Researcher: The target is the protein with UniProt accession Q9LMT1: MLEKESDLTAMEKPNNKHAADSFSSEDLVSPVKKAKKSEEVSGGGEAVAAVGNREAEEDKPSFVSEEKKEFLVEADVAEDKGARHTMEDVWVVLPDASLDFPGTLRCAHFAIYDGHGGRLAAEFAKKHLHLNVLSAGLPRELLDVKVAKKAILEGFRKTDELLLQKSVSGGWQDGATAVCVWILDQKVFVANIGDAKAVLARSSTTNELGNHTEAGNPLKAIVLTREHKAIYPQERSRIQKSGGVISSNGRLQGRLEVSRAFGDRHFKKFGVSATPDIHAFELTERENFMILGCDGLWEVFGPSDAVGFVQKLLKEGLHVSTVSRRLVKEAVKERRCKDNCTAIVIVFKRV

The starting binder is a nanobody, numbered sequentially rather than by an antibody scheme: QVQLVESGGGLVQAGGSLRLSCAASGFTFSSYAMGWYRQAPGKQRELVAAIYSKGSTRYGDFVKGRFTISRGNAKNTVYLQMNSLSVEDTAVYYCAAEVTTEDSETGWYYTEDYWGQGTQVTVSS

Where does it sit?

Modeller: All structures and binding effects here come from computation, not measurement. The binder's CDR3 loop lies along the target strand A221 to V223, with binder W108 against a largely hydrophobic patch. In CDR2, Y52 rests on target E299, V300 and F301, while K54 forms salt bridges with target D295 and E299.

Researcher: Binder S31 in CDR1 hydrogen-bonds to target Y232; A50 in CDR2 and framework F62 make no lasting contact. If we make S31R, A50Y and F62S, do we lose affinity?

Modeller: Yes, predicted affinity falls. No reliable pose emerges, so contacts cannot tell us which edit is responsible.

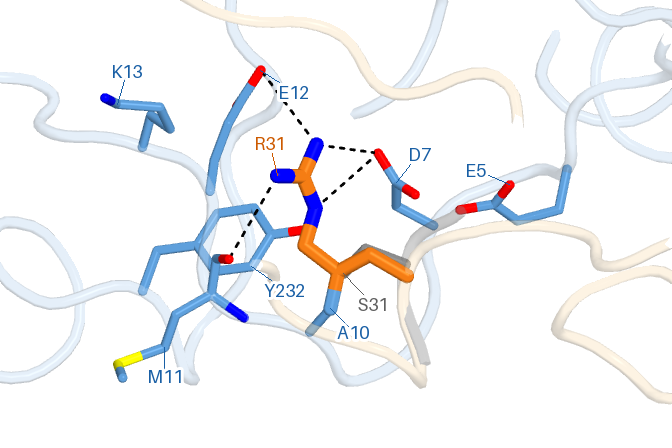
S31R near target E12 and Y232, with the old side chain gray, the new one orange and target residues blue. The close-ups each come from a single predicted structure, whose polar contacts are dashed; the text counts only contacts that most of the models share.

Researcher: Binder D113 in CDR3 has no stable partner. Does D113Y compromise binding relative to the reference, our best design so far?

Modeller: Yes, it compromises predicted binding. The tyrosine hydrogen-bonds to target E3 and leans on S304, but the pose shifts: binder K54 loses target D295, and binder W108 loses target R202 and L224. The gains probably don't repay those losses.

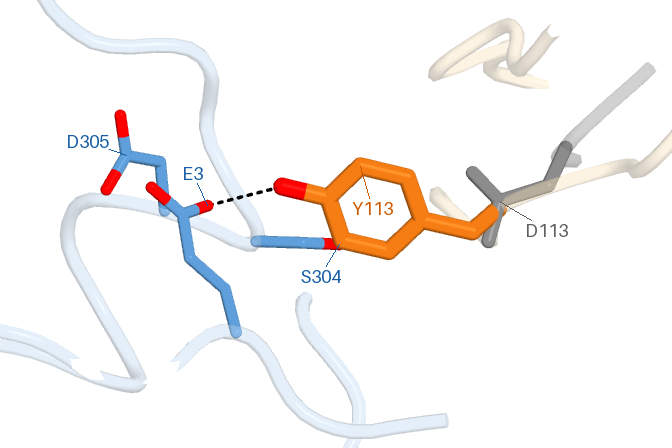
D113Y beside target E3, S304 and D305.

Researcher: The next trial combines S31R, at the contact with target Y232, with T101V and D113Y, at unengaged CDR3 positions. Is that likely to harm binding?

Modeller: Yes, it is predicted to be harmful. R31 forms a salt bridge with target E12, V101 meets target L28 and V29, and Y113 meets target K4 and E5. Binder K54 again loses target D295, so the shifted pose may weaken the original grip.

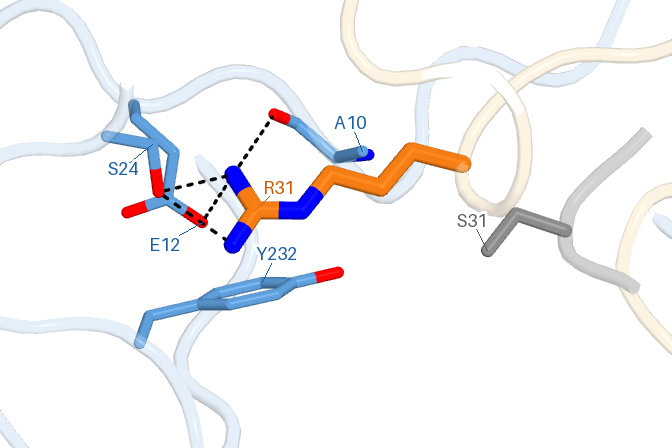
S31R among target A10, E12, S24 and Y232.

Researcher: Binder W108 lies against target R202, I222, L224 and F281. Would you keep or drop a variant with W108F plus T101V and D113Y?

Modeller: Drop it; modelled binding suffers badly, and the start remains the reference. Without a dependable pose, the cause is unclear.

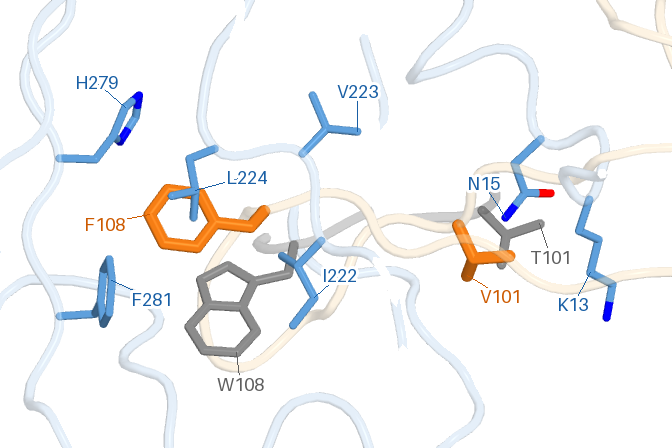
W108F and T101V with target I222, L224 and F281, the old binder laid onto the new pose.

Researcher: Binder F27 and T28 in CDR1, like T101 and D113, have no lasting contacts. If we make F27S, T28I, T101V and D113Y, do we lose affinity?

Modeller: No, the predicted gain is large, and this becomes the reference. The pose is different, yet among the edited residues only Y113 even grazes the target, at S304 and D305. Since both CDR3 edits also appear in losing trials, the CDR1 pair may matter, perhaps by reshaping its loop.

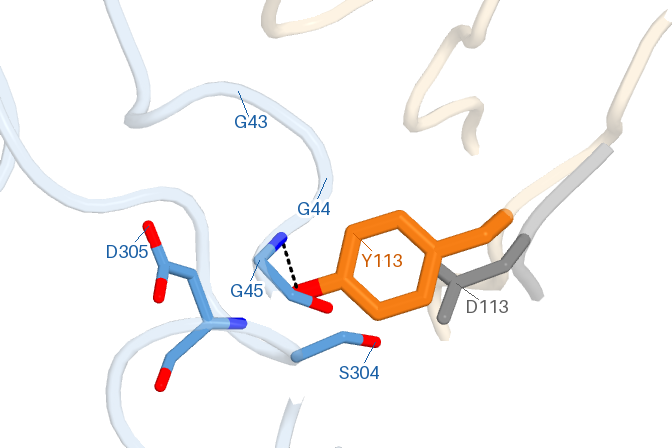
D113Y near target S304 and D305, the old binder laid onto the new pose.

Researcher: Now binder T106 brushes target R202, W108 contacts target A19, A20, I222, L224 and H279, and Y109 pairs backbones with target V223. Do T106L, W108F and Y109E compromise binding?

Modeller: Yes, computed binding weakens. L106 skims target L8 to A10, F108 retains target I222, L224 and H279, and E109 keeps the backbone bond. A charge may be unwelcome beside hydrophobic target V223, but no edit is isolated.

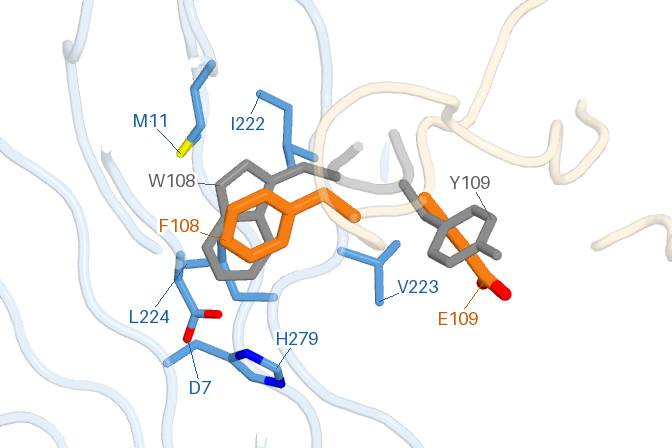
W108F and Y109E with target I222, V223 and L224, the old binder laid onto the new pose.

Researcher: In this reference, binder S31 has no steady partner and W108 covers the patch around target I222. Are S31R and W108F likely to be harmful?

Modeller: Yes, harm is expected. In a different pose, R31 only grazes target E12, while F108 holds target I222, L224 and H279. Every S31R variant so far loses, so a long cation may fit poorly there.

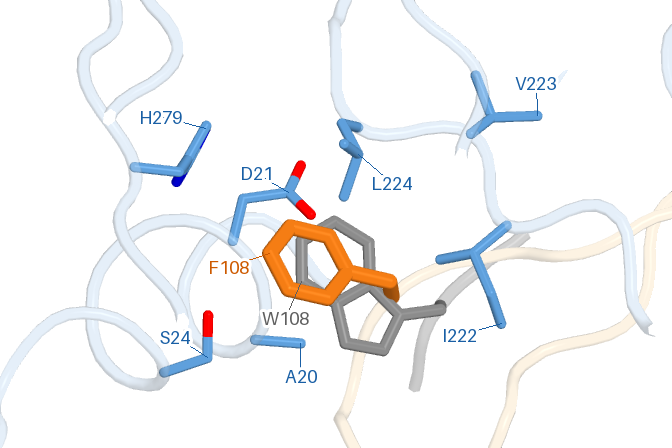
W108F beside target I222, L224 and H279.

Researcher: Binder T100 in CDR3 is unengaged, W108 covers that patch, and Y109 pairs with target V223. Would you keep or drop T100E, W108F and Y109T together?

Modeller: Keep them; predicted binding improves, giving a new reference. F108 contacts target F23, I222, L224 and H279, T109 preserves the backbone bond, and E100 finds no stable partner. The shifted pose gives binder E105 a salt bridge with target R202, which may contribute.

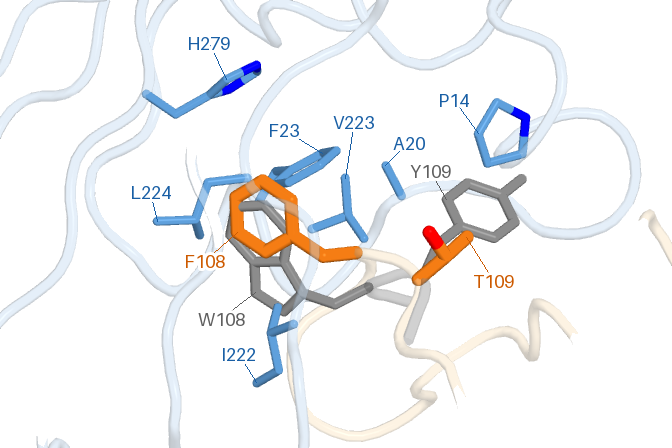
W108F and Y109T with target F23, I222, V223, L224 and H279.

Researcher: Binder V101 is free of lasting contacts, T106 brushes target R202 and I222, and T109 pairs with target V223. If we make V101T, T106I and T109Y, do we lose affinity?

Modeller: Yes, modelled affinity falls. I106 settles against target I222 and Y109 against target R226, but binder E105 loses its salt bridges with target R202 and R286. Those charge pairs may be worth more than the added packing.

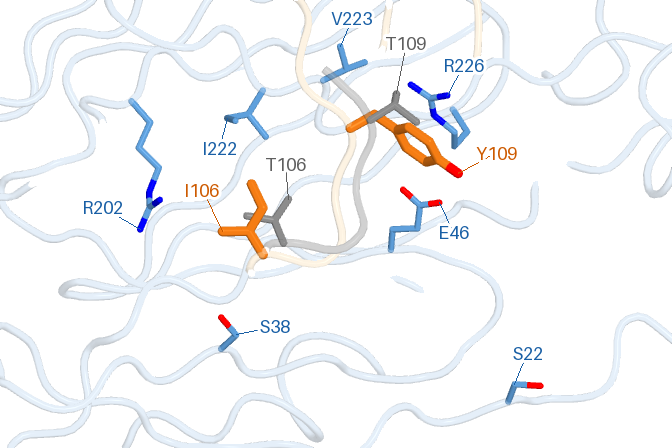
T109Y and T106I with target R202, I222, V223 and R226.

Researcher: Binder S27 and I28 hold nothing on the target, and T109 has its backbone bond. Do the reversions S27F, I28T and T109Y compromise binding?

Modeller: Yes, severely, in the prediction. The pose is different, with Y109 adding packing and a hydrogen bond to target R226. That doesn't explain a loss, so an indirect CDR1 effect seems plausible.

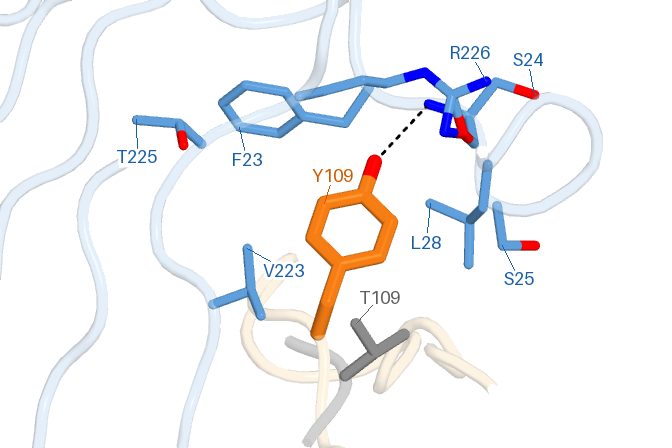
T109Y beside target V223, T225 and R226.

Researcher: Binder F29 in CDR1 just reaches target P14, and T109 still pairs with target V223. Are F29S and T109Y likely to be harmful?

Modeller: No, they are predicted to be beneficial, and both enter the reference. S29 has no lasting contact, and Y109 keeps the backbone bond. Binder E98 gains a hydrogen bond to target S304, while binder S56 loses one to target E299. A smaller residue at 29 may let the binder settle better, though the edits aren't separated.

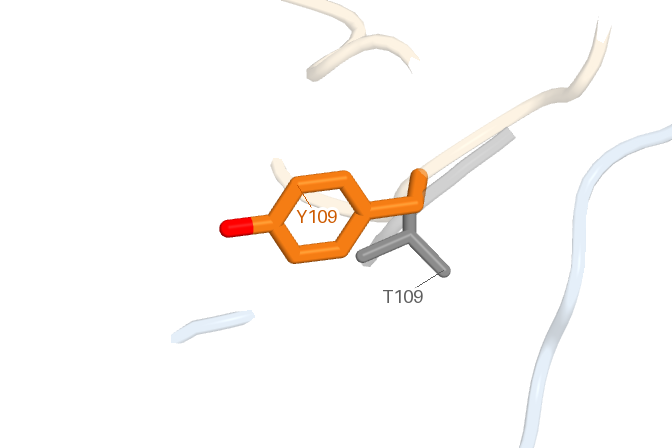
T109Y, with the old binder laid onto the new pose.

Researcher: Binder V101 remains unengaged, and Y109 makes only its backbone bond. Would you keep or drop V101T with Y109W?

Modeller: Either way; computed binding hardly shifts, so the reference stands. W109 keeps that bond and adds packing against target N16, A19, F23 and R226, apparently for little net benefit.

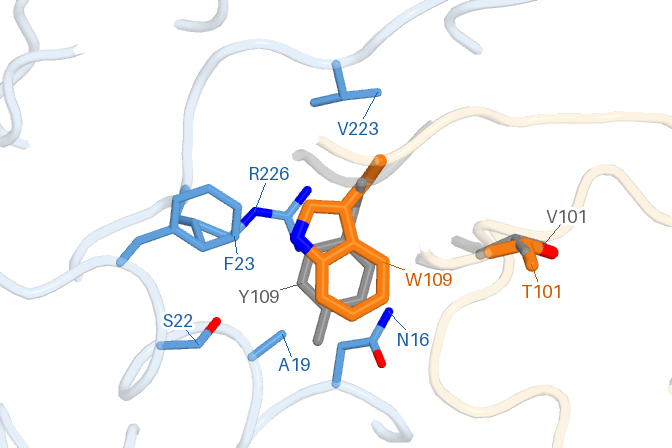
Y109W and V101T with target N16, A19, F23, V223 and R226.

Researcher: Neither binder I28 nor S29 steadily touches the target. If we make I28T and S29F, do we lose affinity?

Modeller: Yes, predicted affinity falls sharply, and no trustworthy pose remains. These positions may act through CDR1's shape rather than direct contact.

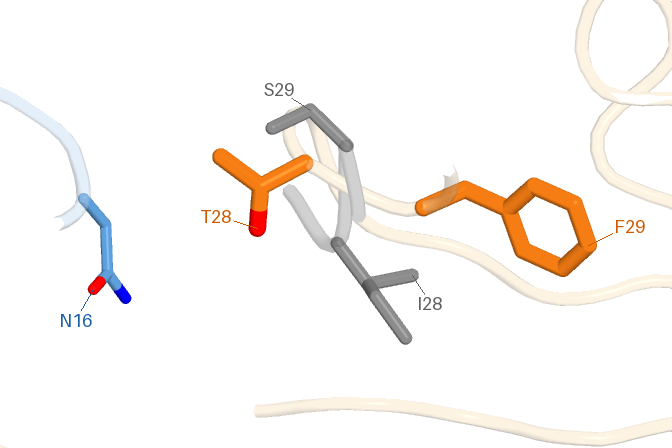
I28T and S29F near target N16, the old binder laid onto the new pose.

Researcher: Does V101T alone, at that unengaged CDR3 position, compromise binding?

Modeller: No, it roughly matches the reference in predicted binding, and V101 stays. T101 finds no steady partner either, which probably explains why these similarly sized side chains are interchangeable.

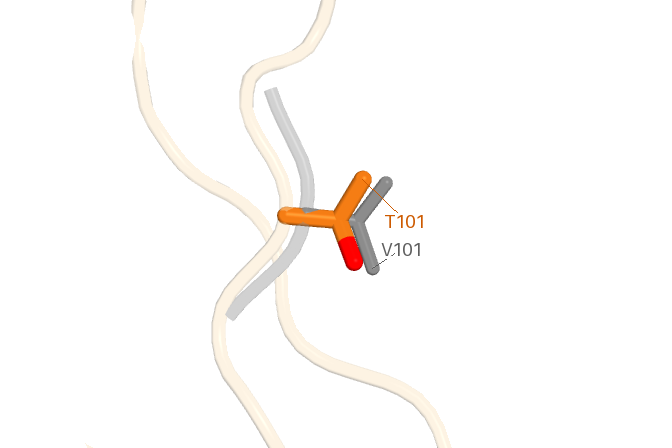
V101T, with the old binder laid onto the new pose.

Researcher: Binder A33 in CDR1 lightly touches target L2, while I28 and S29 remain unengaged. Is A33V with I28T and S29F likely to be harmful?

Modeller: Yes, the predicted harm is large, with no reliable pose. I28T and S29F lose heavily without A33V, so its own effect is unknown.

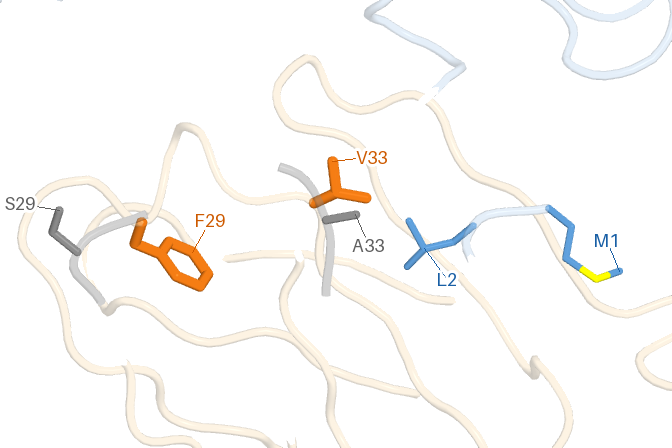
A33V and S29F with target M1 and L2.

Researcher: Which design comes out best overall?

Modeller: The one carrying F27S, T28I, F29S, T100E, T101V, W108F and D113Y, predicted to bind far better than the start: QVQLVESGGGLVQAGGSLRLSCAASGSISSSYAMGWYRQAPGKQRELVAAIYSKGSTRYGDFVKGRFTISRGNAKNTVYLQMNSLSVEDTAVYYCAAEVEVEDSETGFYYTEYYWGQGTQVTVSS

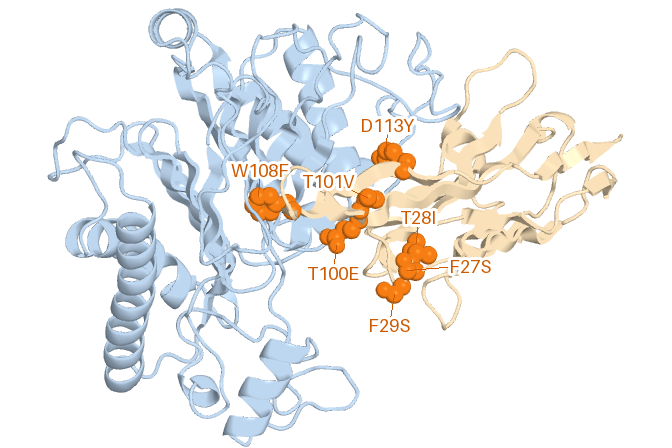
The final complex, with the target pale blue, the binder pale orange and side chains that differ from the start as orange spheres.

Researcher: What does this target want from a binder?

Modeller: The predictions favor a CDR3 that pairs backbones with the target strand, binder 109 with target V223 and binder T111 with target A221. Tyrosine, threonine and tryptophan all seem workable at 109. Aromatics cover the neighbouring surface: F108 on target I222, L224 and H279, Y110 on target K220 and I222, and Y113 on target L2 and S304. Context matters, since D113Y alone lowers predicted binding.

Around this core they favor complementary polar groups: binder E105 with target R202 and R286, D103 with target K220, K54 with target D295, and E98 with target S304. Binder Y52 adds packing on target E299 and V300.

In CDR1, they favor serines at 27 and 29 around an isoleucine at 28, despite the lack of steady contacts. They disfavor the tested CDR1 reversions, and variants with arginine at 31 or leucine or isoleucine at 106, although each of those edits appears only alongside others.